# Reading an antibody interface on glutaredoxin-related protein 5

The starting design is an antibody Fv set against a patch of helices and loops on mitochondrial glutaredoxin-related protein 5 from Protostomia. All the structures here, and every effect reported for a swap, come from computer prediction rather than measurement.

Target: MSAVTRLFLSSTRPTGALKFIRATFATQPGSKEHIESLIKDKKLVVFMKGTPDAPQCGFSNAVVQILRFHGVNEFDSYNVLQDENVRQGIKDYSNWPTIPQVYINGEFIGGTDIMIEMHKNGELIEELEKIGIRSDLLDNPDKQA

Starting design: VH: QVQLVQSGAEVKKPGSSVKVSCKASGYTFSDYQTHWVRQAPGQGLEWMGWIFLIVELKQYNEKFKGRVTITADKSTSTAYMELSSLRSEDTAVYYCARANGPFDYWGQGTTVTVSS VL: DIQMTQSPSSLSASVGDRVTITCKASQNIYNWFAWYQQKPGKAPKSLISSASTLESGVPSRFSGSGSGTDFTLTISSLQPEDFATYFCQQYYKRPWTFGQGTKVEIK

Modelled complex:
């Protein structure tokens, strides 16, 4: 992540050569540009507390376990506890106040409660199919809870 | 703080069933997976299955297909594991464990002895 | 099923020794891997998750390394309380499987 540099400079040259240092933004952690770069061209992205293999809250773990129950063992994830700017930025980006957040094909799908609902009503199988992922529930129905 | 307390030791005959309880305290029980793992005398650990109430999911090790049932009661924060058609090979210590990824808290273990 | 092969099965060491235990998975499990410590008559205790992350309250003399199929637990300076049996575990694919254990004994 790049540091934000905001400069405003005046030139001492004649009027036609005056320059102002604009606020220059390298990709700021948590900016809209930064958040979009994290989800761009990604089939499935999860912003969570911790990592899929070591979640740091029960809600983040719930999202991970739903995905893995469908056989989705590999997906992009970002641990928001490592960067408070990303944590706040993803909330601002989605206009959604909580973590975890799930993105499919660049679209915000929801958090934990929505993922649970989509799992129960079968919509998650359909969303996974749209990104070329066949749910294990279609192949192994006897492994159901 | 976080605590998992299991039911007491049991002696069973082959062909019978056993139901082990695991009462959780110090956390919101439904927010975490509860796993069952057993350890035969002098042997390693063997995963049996899990239940996760907030997502309403459970899974079993296919080795035990048809013999293991895992249930839970949210109102009492208690998980249960029932193993049927017991064999001498089922003699083991049975553990419940909370998971959030790895198993971070374990019950004290329940010894089940299957002998004729 | 993913087989976890742990070595050695036992070792003898003195207080202050550097101890290394290895674990090999029969297929790629990335970093979905944990180490546990078990003392006689007690339940296992989590030491390491995600192959290398120390669990809360675990002394810094414990470290985990590796990814994919080959994993190592290292105790940099063995202490009297570290004499125990150590288990590796994969939690990548069901069924979750454990190594058969490594018993660390006082010389």
């Amino acid at each position: 992540m790049s540091a934000v540099t905001r400069l405003f400079l005046s030139s001492t040259r004649p009027t036609g050569a005056l320059k102002f240092i604009r606020a220059t933004f390298a990709t700021q952690p948590g900016s809209k540009e930064h958040i979009e770069s994290l989800i761009k061209d990604k089939k499935l992205v999860v912003f969570m507390k911790g990592t899929p293999d070591a979640p740091q809250c029960g809600f983040s773990n719930a999202v991970v376990q739903i995905l893995r129950f469908h056989g989705v063992n590999e997906f992009d994830s970002y641990n928001v506890l490592q960067d408070e700017n990303v944590r706040q930025g993803i909330k601002d980006y989605s206009n959604w106040p909580t973590i975890p957040q799930v993105y499919i094909n660049g679209e915000f799908i929801g958090g934990t409660d929505i993922m649970i609902e989509m799992h129960k009503n079968g919509e998650l199988i359909e969303e996974l199919e749209k990104i070329g992922i066949r749910s294990d529930l279609l192949d192994n129905p006897d492994k159901q809870a | 703080q976080v605590q998992l307390v299991q039911s007491g030791a049991e002696v069973k005959k082959p062909g019978s069933s056993v139901k082990v309880s695991c009462k959780a305290s110090g956390y919101t029980f439904s927010d975490y997976q509860t796993h069952w793992v057993r350890q035969a005398p002098g042997q390693g650990l063997e995963w049996m299955g899990w239940i996760f109430l907030i997502v309403e999911l459970k899974q079993y090790n296919e080795k035990f297909k048809g013999r293991v049932t895992i249930t839970a009661d949210k109102s009492t924060s208690t998980a249960y594991m029932e193993l049927s058609s017991l064999r001498s090979e089922d003699t083991a210590v049975y553990y419940c464990a909370r998971a959030n990824g790895p198993f971070d808290y374990w019950g004290q273990g329940t010894t089940v002895t299957v002998s004729s | 099923d993913i087989q976890m092969t742990q070595s050695p099965s036992s070792l003898s060491a003195s207080v202050g020794d550097r101890v290394t235990i290895t674990c090999k998975a029969s297929q790629n499990i990335y970093n979905w891997f944990a180490w546990y410590q078990q003392k006689p008559g007690k339940a296992p205790k989590s030491l390491i998750s995600s192959a290398s992350t120390l669990e809360s309250g675990v002394p810094s003399r414990f470290s985990g390394s590796g990814s994919g199929t080959d994993f190592t637990l290292t105790i940099s300076s063995l202490q009297p309380e570290d004499f125990a049996t150590y288990f590796c575990q994969q939690y990548y694919k069901r069924p979750w499987t454990f190594g058969q254990g490594t018993k660390v004994e006082i010389k």

Numbering runs sequentially along each chain, and antibody residues carry a VH or VL label to separate them from the target's.

CDR-H2 covers the helical part of the site. VH F52, I54, V55 and L57 lie across a largely nonpolar surface that includes target F59, A62, I66, F69 and I116, while VH E56 forms a salt bridge with target K120. Nearby, VH Q33 hydrogen-bonds to target Q65, and VH N100 to the backbone of target P55. The light chain takes the more polar side, with VL N31, W32, S50, Y91 and Y92 gathered around target D53 and R68.

Each step is compared with the parent sequence, meaning the best design up to that point.

## The aromatics and CDR-L3

The first step is VH W50->R / VL W32->N, and the predicted effect is strongly negative. The model no longer places the antibody with confidence. In the parent, VL W32 spreads its ring against target P52, D53 and R68, a surface that a small asparagine probably cannot cover. VH W50 has no steady target contact, but arginine adds a charge where an aromatic may support the surrounding loops. Either swap could be responsible.

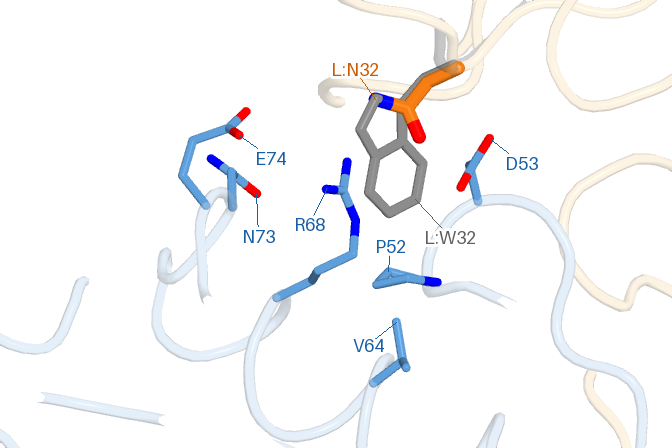
VL W32->N is laid onto the parent's pose near target P52, D53 and R68, with the old side chain gray, the new one orange and the target's residues blue. Dashes in these pictures mark polar contacts in a single prediction; the description keeps to bonds found in a majority of the models.

Next, VH W50->F / VL K93->H ranks worse. Neither residue at VH 50 holds a steady contact, and both residues at VL 93 only graze target R68. The contacts do not explain the loss, and the starting design remains the parent.

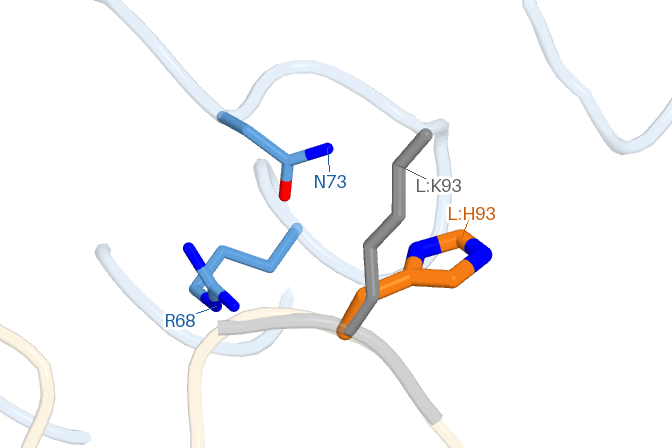
VL K93->H is shown beside target R68 and N73.

## CDR-H2 and the rim of the site

With VH Q33->K / VH L57->F, predicted binding is much weaker, and no reliable pose emerges. The parent's VH Q33 hydrogen-bonds to target Q65, while VH L57 rests against target F69 and H119. Lysine cannot accept a hydrogen bond as glutamine can, and a rigid phenyl ring may fit poorly in the leucine's space. Both swaps are dropped.

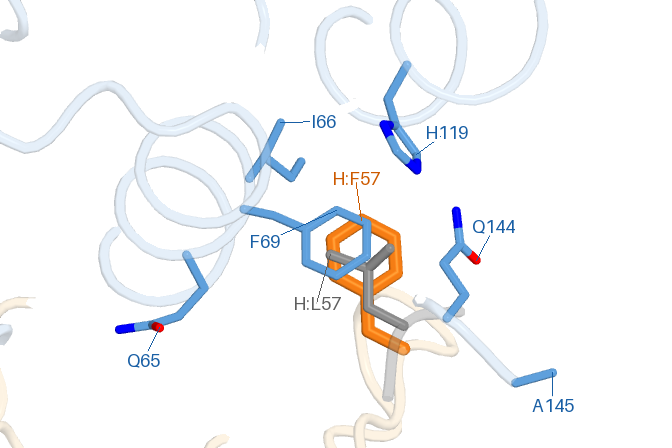
VH L57->F is shown with target Q65, I66, F69 and H119.

VH K58->L / VL Y30->K comes out level in the prediction. VH K58 had leaned on target A145, whereas leucine only brushes Q144. VL K30 turns a marginal contact with target E74 into a salt bridge. A loss and a gain may cancel, or these edge contacts may simply count for little. The parent stays.

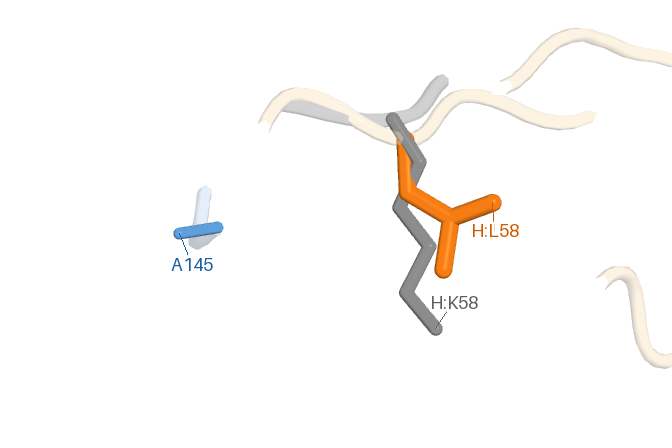
VH K58->L is shown next to target A145.

The pair VH D31->L / VL N31->L also ranks about the same and is not kept. VH L31 settles against target G58 and F59, which the aspartate hardly reached, and its backbone hydrogen-bonds to N61. VL L31, however, gives up the asparagine's hydrogen bond to target D53. CDR-H2 contacts shift too, with VH I54 leaving target F59 and VH V55 leaving A62, so the new packing looks more like a trade than an addition.

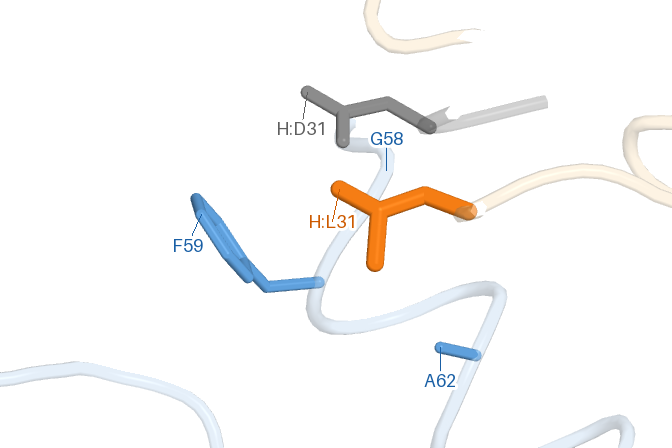
VH D31->L is shown with target G58, F59 and A62.

For VH E56->R / VH L57->V, the design falls far behind in the prediction and has no dependable pose. Arginine replaces the salt-bridge partner of target K120 with a like charge, which plausibly turns attraction into repulsion. Valine is shorter than leucine and may not reach target F69 and H119 as well. The parent is unchanged.

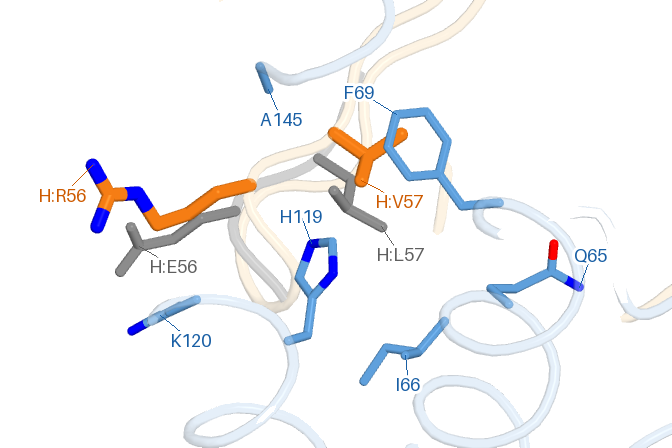
VH E56->R and VH L57->V are shown with target F69, H119 and K120.

## Around target P55, G58 and A62

VH V55->A / VH N100->S ranks better, and the pair becomes part of the parent sequence. VH A55 still touches target A62 but lets go of I66 and I116. VH S100 keeps the hydrogen bond to the backbone of target P55 while shedding the asparagine's packing on P55 and N61.

Elsewhere, VH D31 and I54 now meet target G58, and VH L57 reaches Q65. The smaller side chains may let their neighbours sit closer, though the gain cannot be assigned to either swap alone.

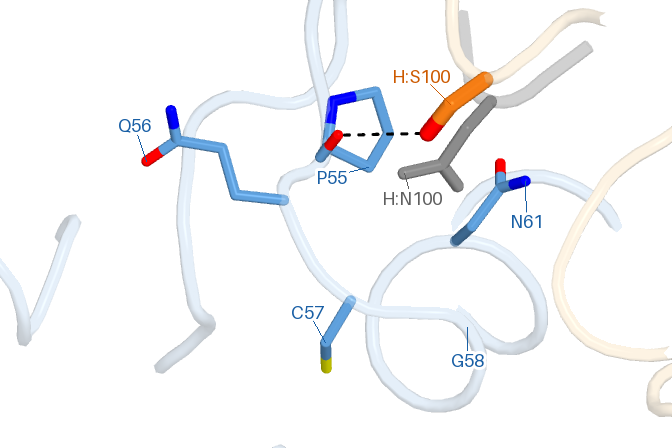
VH N100->S is shown beside target P55, G58 and N61.

On this new parent, VH I54->L / VL N31->S has a positive predicted effect, and both swaps carry forward. VH L54 meets the same target residues as isoleucine did: G58, F59 and A62. VL S31 loses the hydrogen bond to target D53 and is left barely in reach. Leucine branches farther from the backbone and might suit this surface better, but the contacts themselves offer no clear reason for the gain.

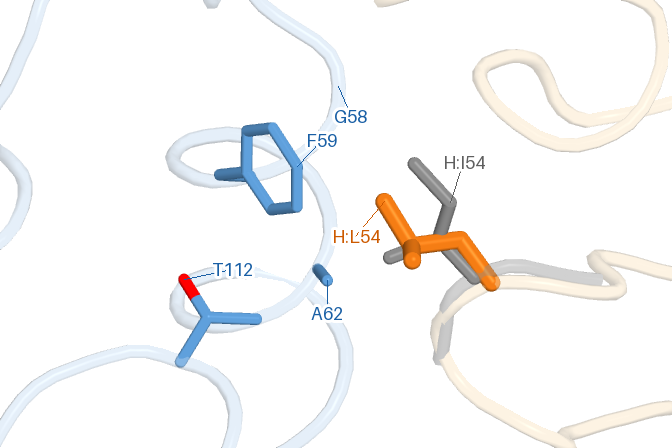
VH I54->L is shown against target G58, F59 and A62.

## The helical face from F59 to H119

VH L54->M / VH L57->Y makes predicted binding much weaker and is discarded. The model cannot settle on a pose. In the parent, VH L54 covers target G58, F59 and A62, and VH L57 now nestles among Q65, I66, F69 and H119. Methionine is longer and more flexible, and tyrosine is bulkier with a polar tip, so either could upset a close fit.

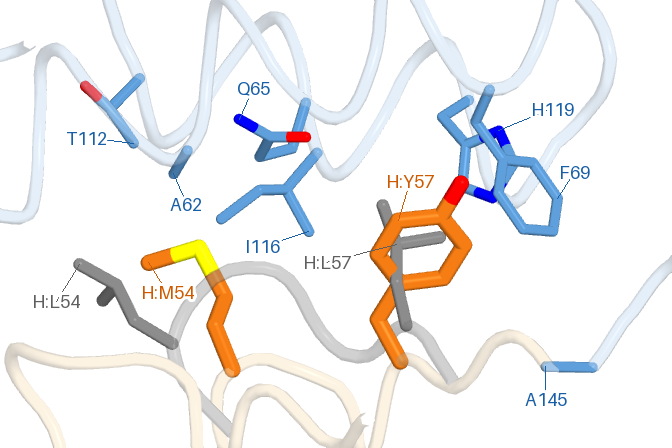
VH L54->M and VH L57->Y are laid onto the parent's pose near target A62, F69, I116 and H119.

The step VH L57->H / VL R94->F ranks far worse, leaving the parent in place. Histidine retains target F69 but loses Q65, I66 and H119, instead contacting Q144 and hydrogen-bonding to its backbone. VH Q33 also loses its bond to target Q65, and VH A55 leaves A62. Since VL 94 makes only glancing contacts before and after, the loss of packing on the helices is the likelier explanation.

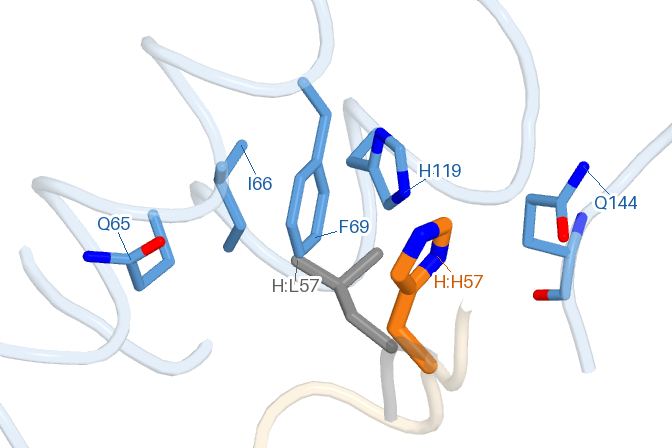
VH L57->H is shown with target I66, F69, H119 and Q144.

## Target N61, Q65 and R68

VH Q33->E / VH F103->I comes out ahead in the prediction and gives the next parent sequence. VH E33 hydrogen-bonds to target N61, where the glutamine had engaged Q65. A carboxylate is a good acceptor for asparagine's amide hydrogens. VH W50 now packs against target Q65 and VL Y92 against R68, although VH D31 loses target G58 and VL Y30 loses a hydrogen bond to E74. VH 103 has no steady target contact in either form, so any contribution it makes is probably indirect.

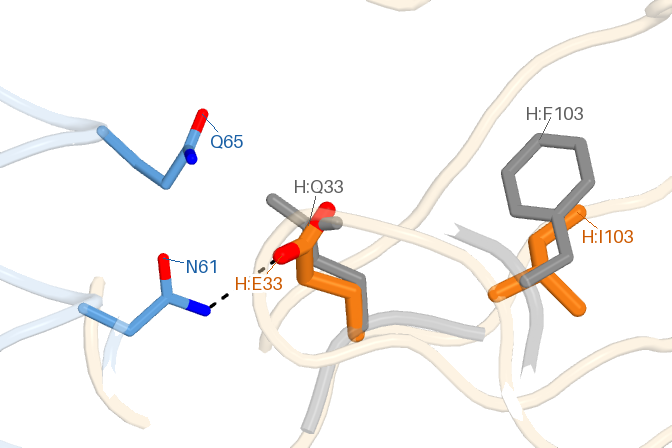
VH Q33->E and VH F103->I are shown with target N61 and Q65.

The predicted effect of VH F52->W / VL Y92->N is large and negative, and neither swap is retained. Tryptophan touches target N61, A62 and Q65 just as phenylalanine does, but VH L54 loses G58 and A62, and VH A55 also loses A62. The larger ring may be propping the loop away from the helix. VL N92 keeps the backbone hydrogen bond to target R68 and adds one through its side chain, but forfeits the tyrosine's packing there and its bond to E74.

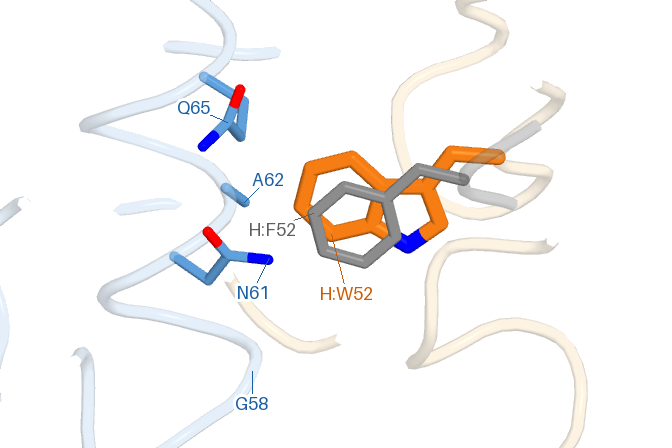
VH F52->W is shown against target N61, A62 and Q65.

## The D53 loop and CDR-H2

VL S31->T / VL S50->D leaves the ranking essentially unchanged, so the parent stays. VL T31 gains a hydrogen bond to target D53. VL D50 loses one, and packs on D53 and A54 with its negative charge close to the target's aspartate. VH S100 also drops its bond to target P55. The threonine may offset these costs, or this exposed spot may tolerate like charges.

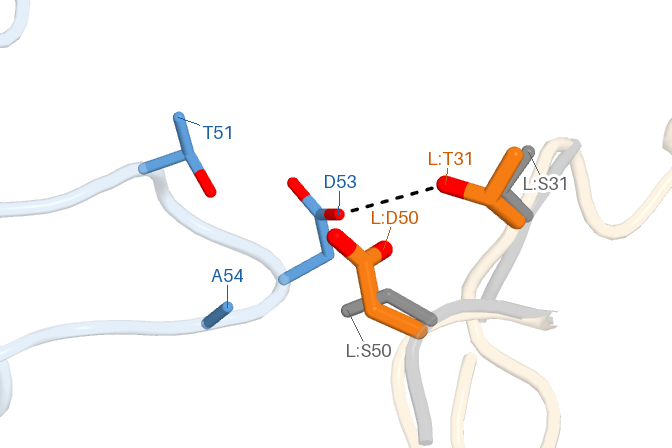
VL S31->T and VL S50->D are shown near target D53 and A54.

Predicted binding is far weaker with VH L57->A / VL Y91->I, which is set aside. Alanine gives up all the leucine's packing on target Q65, I66, F69 and H119, and only skims A145. VL I91 loses the tyrosine's packing on target D53 and its hydrogen bond to that residue's backbone, making a backbone bond to R68 instead. VL Y92 also stops packing on R68. Both sides of the interface lose contacts, and both may contribute.

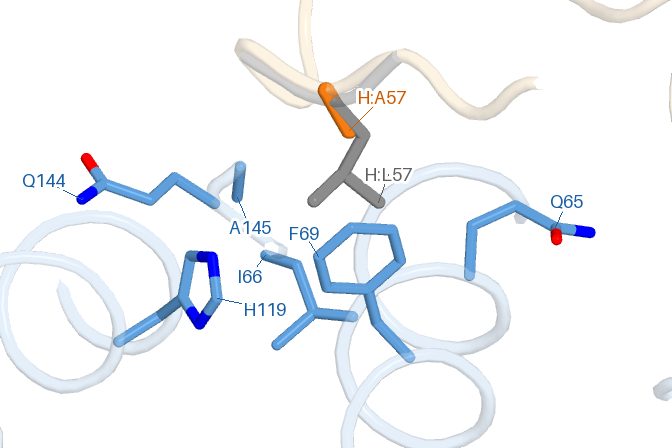
VH L57->A is shown with target Q65, I66, F69 and H119.

VH A55->V / VH L57->M ranks worse and is not adopted. Methionine keeps the leucine's partners, and valine regains target I66 and I116. Yet VH L54 loses target G58, and VH S100 loses its bond to P55. This fits the earlier suggestion that extra bulk at VH 55 hinders its neighbours, though methionine's flexibility could also carry a cost.

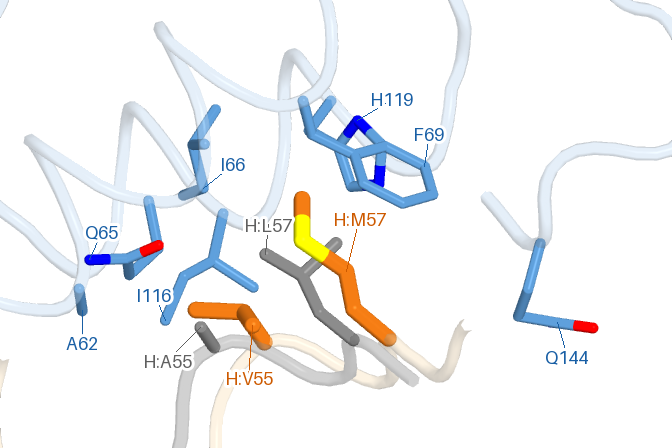
VH A55->V and VH L57->M are shown among target A62, I66, F69 and I116.

With VH L54->F / VH L57->D, the design comes out well behind in the prediction. VH F54 reaches target T112 and I116 but leaves G58. VH D57 hydrogen-bonds to target H119 and still touches F69, but loses Q65 and I66. VH W50, A55 and Q59 lose their packing as well. A charge probably suits this largely nonpolar spot poorly, and the added ring may displace the loop.

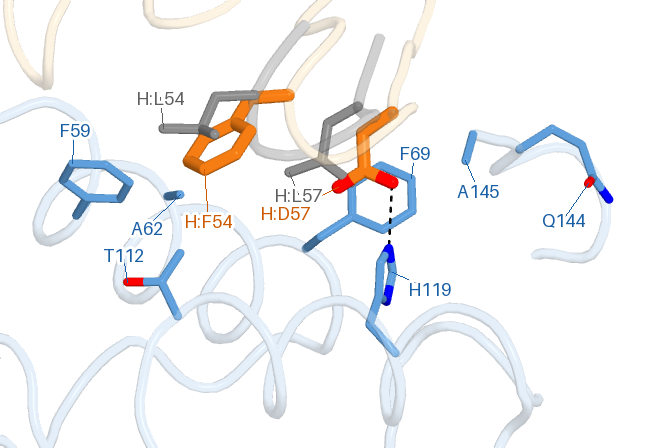
VH L54->F and VH L57->D are shown with target F59, F69, T112 and H119.

## What the target wants

The best design carries VH Q33->E / I54->L / V55->A / N100->S / F103->I and VL N31->S. It ranks far better than the start, and its interface is predicted with confidence.

Final design: VH: QVQLVQSGAEVKKPGSSVKVSCKASGYTFSDYETHWVRQAPGQGLEWMGWIFLLAELKQYNEKFKGRVTITADKSTSTAYMELSSLRSEDTAVYYCARASGPIDYWGQGTTVTVSS VL: DIQMTQSPSSLSASVGDRVTITCKASQNIYSWFAWYQQKPGKAPKSLISSASTLESGVPSRFSGSGSGTDFTLTISSLQPEDFATYFCQQYYKRPWTFGQGTKVEIK

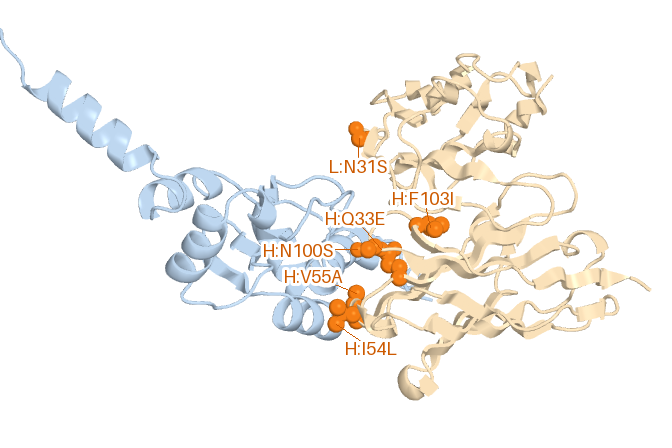
The final complex is shown with the target pale blue, the binder pale orange and the side chains that differ from the start as orange spheres.

Because swaps came in pairs, the preferences at single positions are inferences. The predictions favor a compact, nonpolar CDR-H2 on the target's helices: phenylalanine at VH 52 over N61, A62 and Q65, leucine at VH 54 over G58, F59 and A62, and a small alanine at VH 55. The most consistent signal is leucine at VH 57, among target Q65, I66, F69 and H119. Every variant that replaces it ranks worse, with the smallest loss in the one carrying the similarly sized methionine.

Around this core, the favored polar partners are glutamate at VH 56 for target K120, glutamate at VH 33 for N61, and serine at VH 100 for the P55 backbone. The predictions also favor keeping VH W50 by target Q65, and the aromatics VL W32, Y91 and Y92 around D53 and R68. VH 31 and 58 and VL 30, 31 and 50 appear more forgiving.

The changes to avoid, as modelled, are positive charges at VH 33 or 56, bulkier rings at VH 52, 54 or 57, short or polar residues at VH 57, and the loss of those light-chain aromatics. On this target, the predictions seem to favor side chains that let the whole loop sit close over those that add contacts of their own.